Biochemist: The target is a Fur family ferric uptake regulator from Bacillota: MAAKQEEWKDEYQKICELLRHHSYKLTPQRQTILKAFLENEDQHLSAEDTFMMVKHNYPDIGLATVYRTLDLLAELGILQKNDFGDGRSRYEFNRKDEHHHHHLICIKCGNVSEFDGDLLESLEAEIEKRNGYQVVDHDLKFYGYCNKCKSTLD

The starting minibinder is: RRSLLEFVEEFLRRVGVTAEELREFRRRYLRADDDEEFRRIVREFIGGNRREFVEEFERELDEFLRQ

Predicted structure:
């Protein structure tokens, strides 16, 4: 808990510095939105999800402000915008550890989870071998039913 | 599927804003500090004397935000 919160604060300061370098203001609303993402690092939040989350602590926030802040953070490369086919963009941190995050999407409830794939290294090697490519990036999405939804299929 | 920026740019295109003008709109959009400034910028690009387009934008914006 304490170590995780300290890492959170270090990342927050790095992002604040990036905003300052680009001459963007870090308004109270932007701070609240950024903190919501830092506290929920593993989630893929839509603008609406973010709005509902931060409205508890900042009741006067408008949904348009949330959208504009997310657009800004995505423009700066702090967030990555993903389209998972449900008609709403989802946002997550753009990670620097060079481990690619792959996605499992529930086609019933819209739940998005991540998986790391040791198997993808073997698949990449085979793709390179068969096609003569040097693979430098990939983006893999699987669509199906989460544990909760699969128990309700008939 | 659309961000707010994408939605607004699509609207501005429909009312005749050029690609060159949209590049300037995008720059100002990203630097707007609050919703009042955002709405003012959009009205400027629509053309403030074209009230029916401004009213249409506000209706479509409300619909977009309710999703």
């Amino acid at each position: 808990m304490a170590a995780k919160q300290e890492e959170w604060k270090d990342e927050y300061q790095k992002i604040c510095e990036l905003l300052r370098h680009h001459s963007y203001k870090l308004t109270p609303q932007r701070q609240t939105i950024l903190k919501a993402f830092l506290e929920n690092e593993d989630q893929h939040l839509s603008a609406e999800d973010t709005f509902m989350m931060v409205k508890h602590n900042y009741p006067d926030i408008g949904l348009a402000t949330v959208y504009r802040t997310l657009d800004l953070l995505a423009e700066l490369g702090i967030l990555q915008k993903n389209d998972f086919g449900d008609g709403r963009s989802r946002y997550e941190f753009n990670r620097k550890d060079e481990h690619h995050h792959h996605h499992l999407i529930c086609i019933k409830c819209g739940n998005v989870s991540e998986f790391d794939g040791d198997l993808l290294e073997s698949l990449e090697a085979e793709i390179e071998k068969r096609n003569g490519y040097q693979v430098v990036d990939h983006d893999l999405k699987f669509y199906g039913y989460c544990n909760k939804c699969k128990s309700t299929l008939d | 599927r659309r961000s707010l920026l994408e939605f607004v740019e699509e609207f501005l295109r429909r009312v005749g804003v050029t690609a060159e003008e949209l590049r300037e709109f995008r720059r100002r959009y990203l630097r707007a500090d609050d919703d009042e400034e955002f709405r003012r910028i959009v009205r400027e690009f629509i053309g403030g004397n074209r009230r029916e387009f401004v009213e249409e934008f506000e209706r479509e914006l409300d619909e977009f935000l309710r999703q």

Structural biologist: All the structures and outcomes here are computed predictions, untested by experiment.

Biochemist: The binder's loop residue Ala32 hydrogen-bonds through its backbone to target Arg30 and Arg68. After Ala32→Arg, does the binder attach better?

Structural biologist: No, it is predicted to attach less well, with no reliable pose. A long, positive side chain probably fits poorly beside two target arginines.

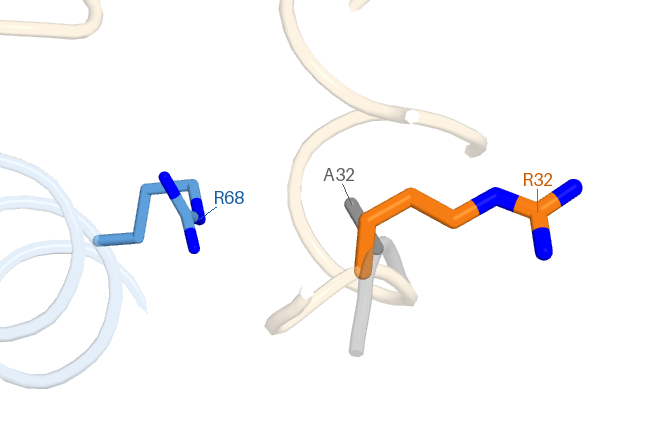
Binder Ala32→Arg beside target Arg68, with the old side chain gray, the new one orange and the target blue. Here and below, any dashes link polar atoms that lie close in one sampled model; the text counts only contacts that most of the models share.

Biochemist: Binder Arg1 contacts target Asp83, Gly87 and Ser89; binder Tyr29 contacts target Arg68 and Asp71; binder Asp33 pairs with target Lys25. Is Arg1→Ser + Tyr29→Phe + Asp33→Lys a poorer binder?

Structural biologist: Yes, poorer in the prediction, and its placement is uncertain. Lost salt bridges or the missing tyrosine hydroxyl could be responsible.

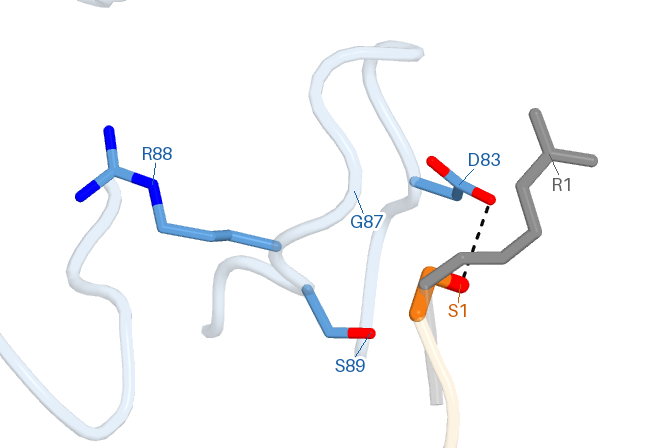
Arg1→Ser with target Asp83, Gly87, Arg88 and Ser89.

Biochemist: Back at the alanine bonded to target Arg30 and Arg68, is the binder improved by Ala32→Lys?

Structural biologist: It appears not; predicted binding worsens, and no clear pose emerges. As with arginine, bulk or charge may be the trouble.

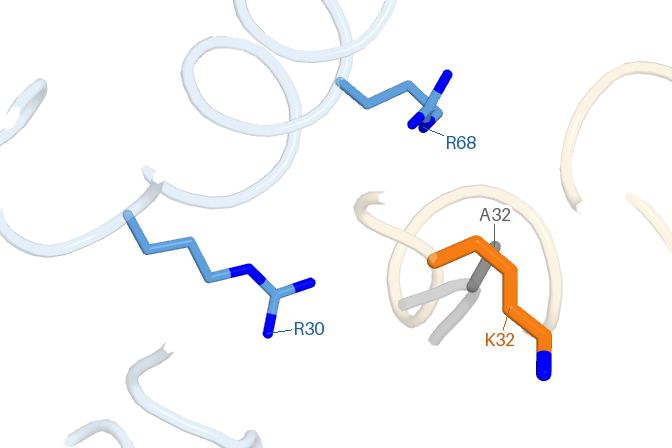
Ala32→Lys with target Arg30 and Arg68.

Biochemist: Phe64, in the binder's fourth helix, rests against target Tyr67. What is the net effect of Phe64→Gln?

Structural biologist: A net loss in predicted binding, without a dependable pose. Flexible, polar glutamine probably cannot replace the contact between rings.

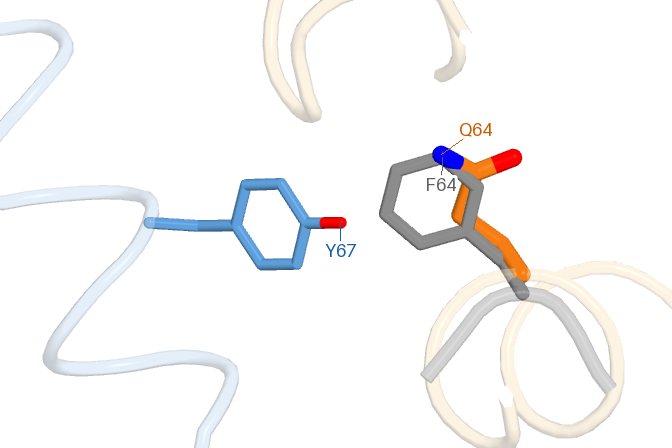
Phe64→Gln with target Tyr67.

Biochemist: Binder Leu30 touches target Glu75; binder Arg31 meets target His22, Ser23 and Tyr24; binder Leu65 lies against target Leu63, Ala64 and Tyr67. Is Leu30→Asn + Arg31→Thr + Leu65→Ala deleterious?

Structural biologist: Yes, it is predicted to be, and the pose is unresolved. Losing nonpolar surface may matter, but no single edit can be blamed.

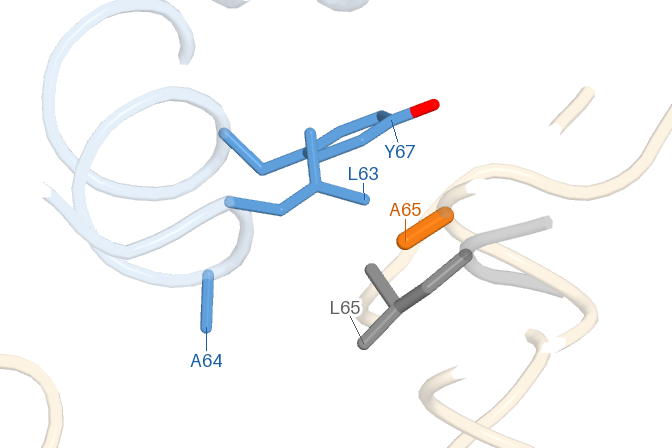
Leu65→Ala with target Leu63, Ala64 and Tyr67.

Biochemist: Arg31, in the binder's second helix, hydrogen-bonds to the backbone of target His22 and Ser23 and leans on Tyr24. Does Arg31→Leu make it attach better?

Structural biologist: No, modelled binding is about as before, so we keep the starting design. Leucine still touches target Tyr24, and binder Leu30 gains contact with target Tyr24 and Leu72, perhaps offsetting the lost hydrogen bonds.

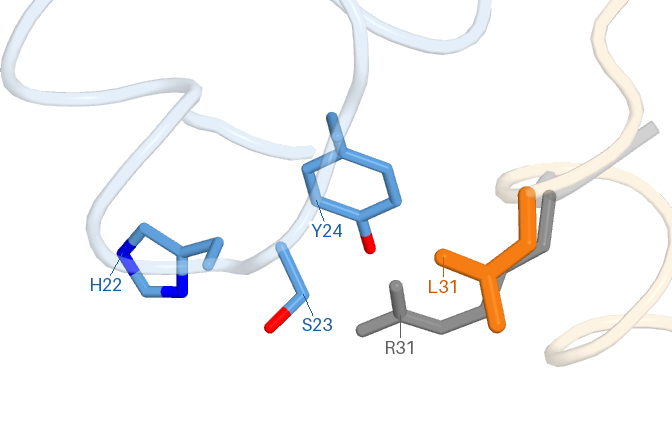
Arg31→Leu with target His22, Ser23 and Tyr24.

Biochemist: In the binder's first helix, Leu5 makes a backbone hydrogen bond to target Asp71. Is the Leu5→Pro variant a poorer binder?

Structural biologist: Yes, it is expected to be poorer, and cannot be placed reliably. Proline lacks a backbone amide hydrogen, so it probably forfeits that bond.

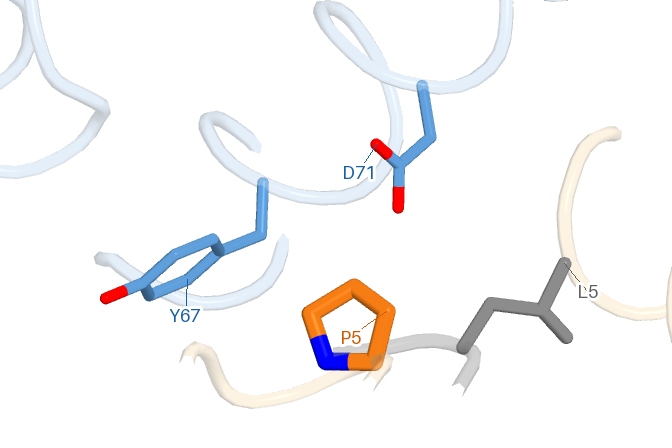
Leu5→Pro with target Tyr67 and Asp71.

Biochemist: Leu65, in the binder's fourth helix, sits against target Leu63, Ala64 and Tyr67. Is the binder improved by Leu65→Phe?

Structural biologist: It appears so in the prediction, making this the running best. Phenylalanine meets the same residues, probably covering that nonpolar patch more fully. Elsewhere, the backbone bond to target Arg30 passes from binder Ala32 to Leu30, and binder Asp35 loses its salt bridge to target Arg68.

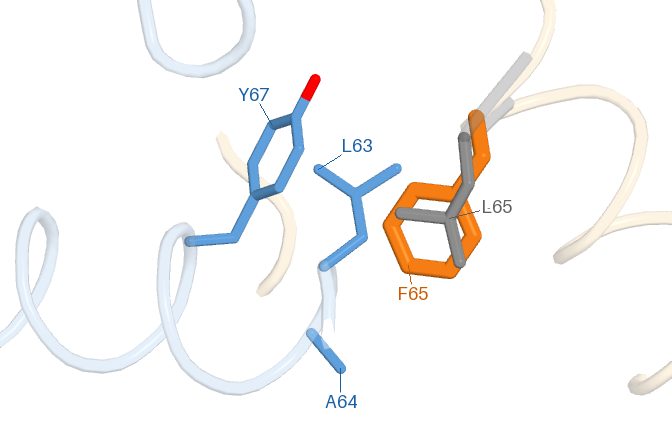
Leu65→Phe with target Leu63, Ala64 and Tyr67.

Biochemist: Binder Leu30, in the second helix, now touches target Tyr24, Asp71 and Leu72 besides making that backbone bond. What is the net effect of Leu30→Pro?

Structural biologist: A net loss in computed binding. Proline retains the bond and the contact with target Tyr24, but leaves Asp71 and Leu72. It likely reaches too little of the patch and may strain the helix.

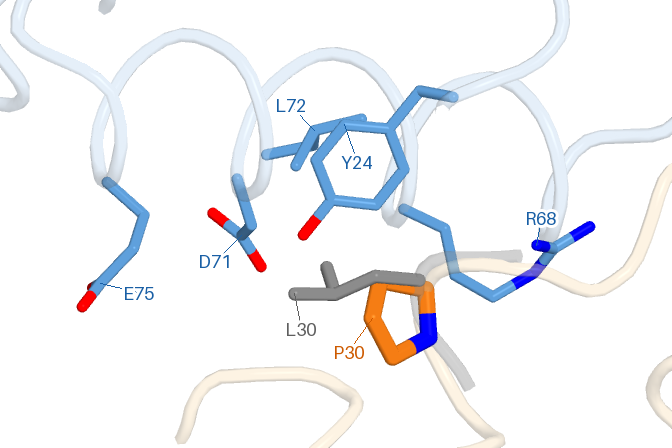
Leu30→Pro with target Tyr24, Arg68, Asp71, Leu72 and Glu75.

Biochemist: Binder Tyr29 and Ala32 hydrogen-bond to target Asp71 and Arg68 respectively, and binder Asp33 pairs with target Lys25. Is Tyr29→Ser + Ala32→Trp + Asp33→Gln deleterious?

Structural biologist: Yes, severely so in the prediction, with no trustworthy pose. Removing a ring, crowding the loop and neutralizing a charge could each contribute.

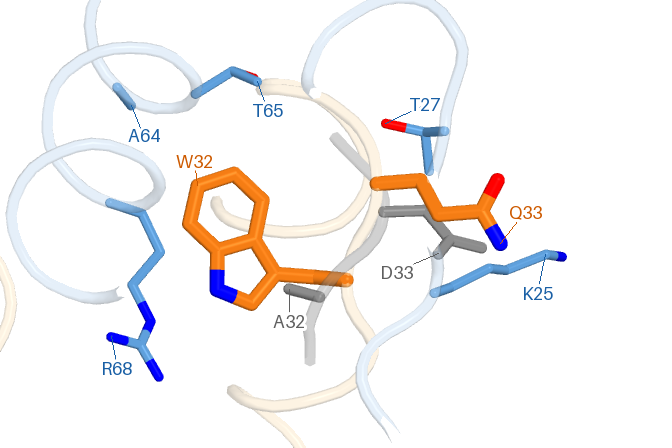
Asp33→Gln + Ala32→Trp with target Lys25, Thr27, Ala64, Thr65 and Arg68.

Biochemist: Binder Tyr29, Leu30 and Ala32 together engage target Tyr24, Arg30, Arg68, Asp71 and Leu72. After Tyr29→Gln + Leu30→Arg + Ala32→Trp, is attachment better?

Structural biologist: No, it is predicted to be far weaker. The new contacts are uncertain, but I suspect lost nonpolar packing, the bulky tryptophan, or both.

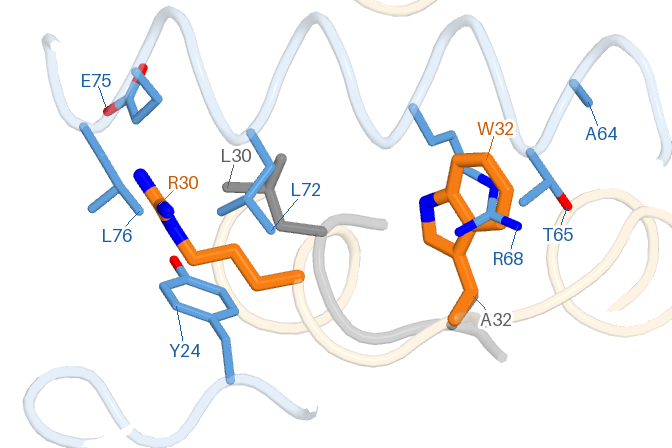
Leu30→Arg + Ala32→Trp laid onto the earlier design's pose, with target Tyr24, Ala64, Thr65, Arg68, Leu72, Glu75 and Leu76.

Biochemist: Binder Arg31 still reaches target His22, Ser23 and Tyr24. Is Arg31→Val a poorer binder than the running best?

Structural biologist: Yes, poorer as modelled. Valine keeps only target Tyr24, and binder Glu6 loses its salt bridge to target Lys81. Leucine shed the same hydrogen bonds harmlessly in the starting design, so valine's shorter reach or poorer fit in a helix may matter.

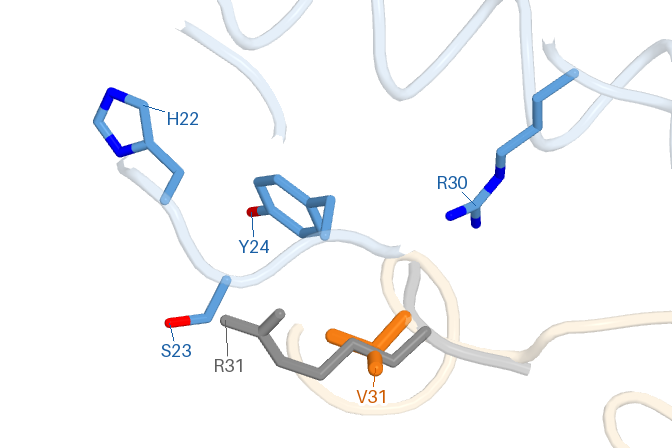
Arg31→Val with target His22, Ser23, Tyr24 and Arg30.

Biochemist: With its Leu30 against target Tyr24, Asp71 and Leu72, is the binder improved by Leu30→Phe?

Structural biologist: It appears so, by a large predicted margin, and this becomes the running best. Phenylalanine keeps those contacts and the backbone bond to target Arg30, and also reaches target Glu75. The broad ring probably fills this site better. Binder Tyr29 and Asp35 add hydrogen bonds to target Arg68 and Leu63 respectively.

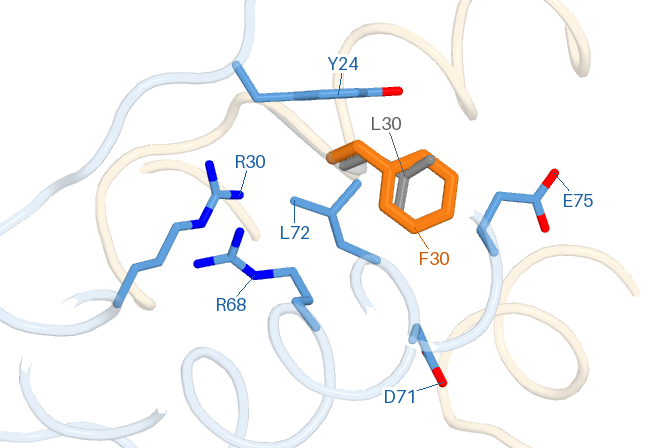
Leu30→Phe with target Tyr24, Arg30, Arg68, Asp71, Leu72 and Glu75.

Biochemist: The binder's loop residue Asp33 forms a salt bridge with target Lys25. What is the net effect of Asp33→Glu?

Structural biologist: No net effect is predicted, so aspartate stays. Glutamate keeps the bridge and also lies against the lysine, suggesting that charge matters more than length.

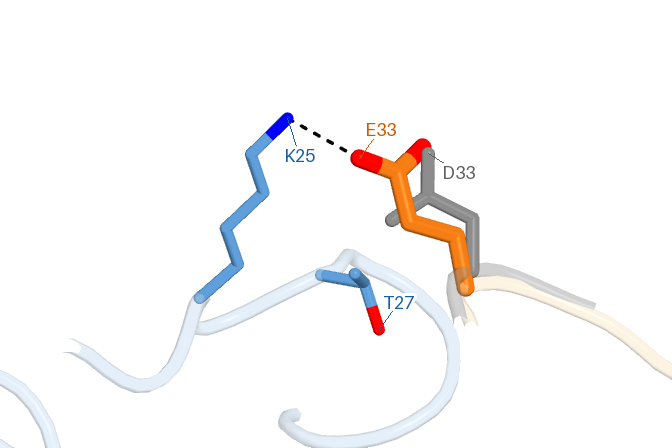
Asp33→Glu with target Lys25 and Thr27.

Biochemist: Binder Arg2 only grazes target Lys81, binder Arg26 pairs with target Glu75, and binder Phe64 meets target Tyr67. Is Arg2→Glu + Arg26→Lys + Phe64→Tyr deleterious?

Structural biologist: No, it is predicted to be advantageous, and all three edits join the running best. Each position keeps its contact, while binder Arg1 gains a hydrogen bond to target Tyr67. Glutamate may suit the nearby target Lys81, but the contacts don't reveal which edit helps.

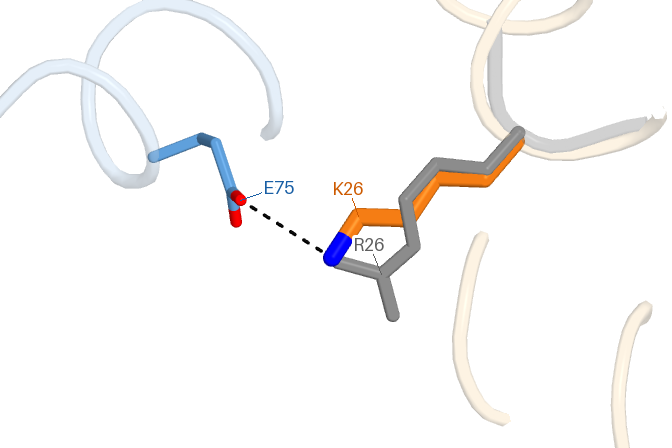
Arg26→Lys with target Glu75.

Biochemist: Binder Arg1 now pairs with target Glu48 and hydrogen-bonds to Tyr67, Lys81 and Ser89. The backbones of binder Leu5 and Ala32 bond to target Asp71 and Arg68. Does Arg1→Ala + Leu5→Lys + Ala32→Ile attach better?

Structural biologist: No, far less well by prediction. Binder Lys5 and Ile32 keep their backbone bonds, but Ala1 makes only backbone bonds to target Lys81 and Asp83. Binder Lys26 also loses target Glu75, and binder Tyr29 and Asp34 lose backbone bonds to target Arg68. The missing arginine and a crowded loop are both plausible causes.

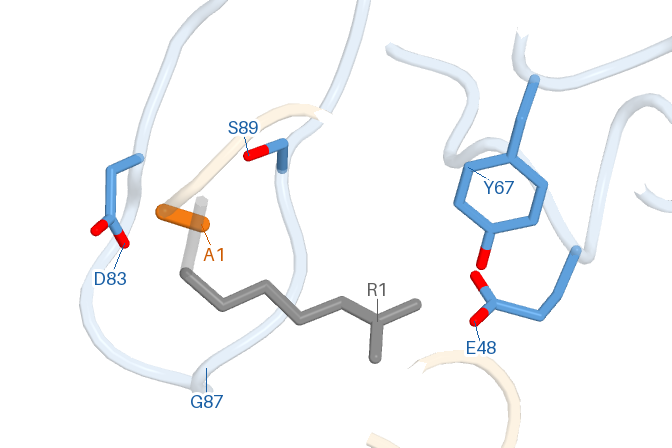
Arg1→Ala with target Glu48, Tyr67, Asp83, Gly87 and Ser89.

Biochemist: Take binder Ala32 alone, with its backbone bond to target Arg68. Is the Ala32→Tyr variant a poorer binder?

Structural biologist: Yes, it is predicted to be much poorer. That bond survives, but binder Asp33 trades its salt bridge with target Lys25 for a hydrogen bond to target Thr27. Since tyrosine is uncharged, size seems the common problem at this position.

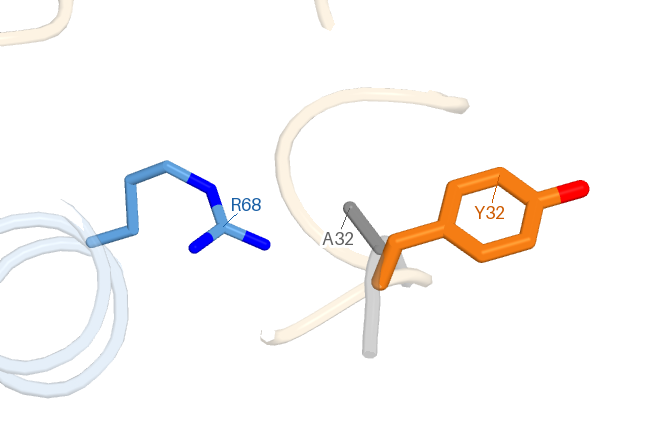
Ala32→Tyr with target Arg68.

Biochemist: Binder Phe30 covers target Tyr24, Asp71, Leu72 and Glu75. Is the design improved by Phe30→Gln?

Structural biologist: It appears not; computed binding worsens sharply. Glutamine hydrogen-bonds to target Tyr24 and Glu75 and keeps the backbone bond to target Arg30, but the packing disappears, and binder Arg1 and Leu5 lose backbone bonds. Polar contacts apparently cannot replace a buried ring here.

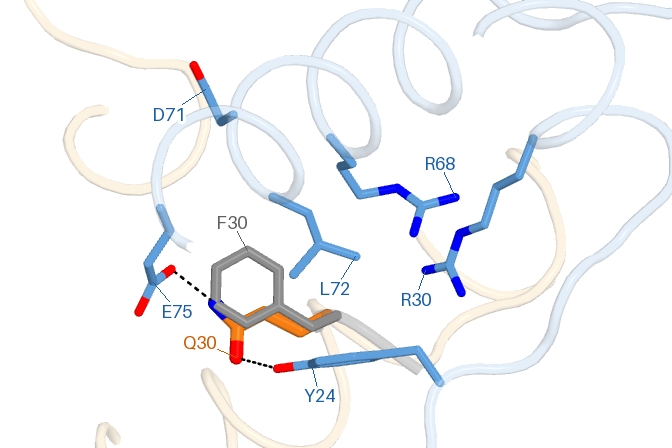
Phe30→Gln with target Tyr24, Arg30, Arg68, Asp71, Leu72 and Glu75.

Biochemist: Binder Leu4 touches target Ala64 and Tyr67. In the binder's third helix, Asp35 hydrogen-bonds to target Leu63, Ala64 and Thr65, while binder Phe38 rests on target Ala64 and Arg68. What is the net effect of Leu4→Ala + Asp35→Thr + Phe38→Leu?

Structural biologist: A large net loss in predicted binding, leaving no credible pose. Smaller nonpolar side chains and disruption of the aspartate's hydrogen bonds may both contribute.

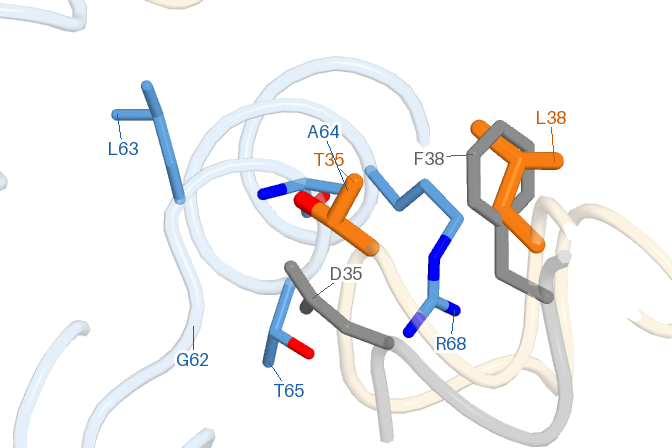
Asp35→Thr + Phe38→Leu laid onto the earlier design's pose, with target Gly62, Leu63, Ala64, Thr65 and Arg68.

Biochemist: Which design is best overall?

Structural biologist: The one carrying Arg2→Glu + Arg26→Lys + Leu30→Phe + Phe64→Tyr + Leu65→Phe. It is predicted to bind far better than the start, with a confidently modelled interface: RESLLEFVEEFLRRVGVTAEELREFKRRYFRADDDEEFRRIVREFIGGNRREFVEEFERELDEYFRQ

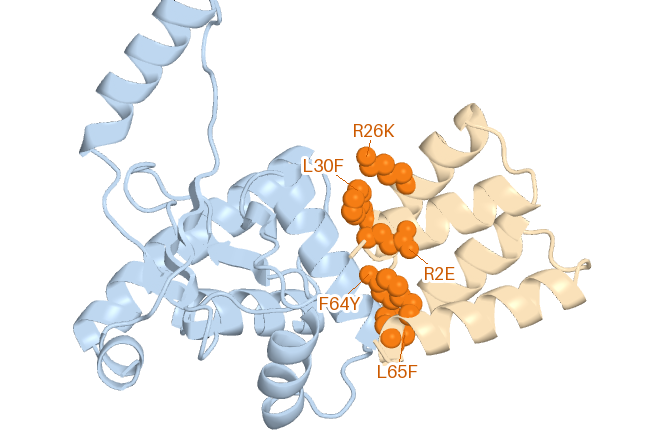
The final complex, with the target pale blue, the binder pale orange and the side chains that differ from the start as orange spheres.

Biochemist: What does this target want from a binder?

Structural biologist: The predictions favor phenylalanine at binder position 30, against target Tyr24 and Leu72, and at binder position 65, against target Leu63, Ala64 and Tyr67. They also favor an aromatic ring at binder position 64 and a small residue, alanine, at 32.

Other preferences are less certain, resting largely on contacts and combined edits. Binder Arg1, Lys26 and an acid at 33 complement target Glu48, Glu75 and Lys25. Binder Tyr29 and Asp35 supply hydrogen bonds, while binder Leu4 and Phe38 add nonpolar packing.

On the binder, the predictions argue against bulk at 32, proline at 5 or 30, glutamine in place of the rings at 30 or 64, and valine at 31.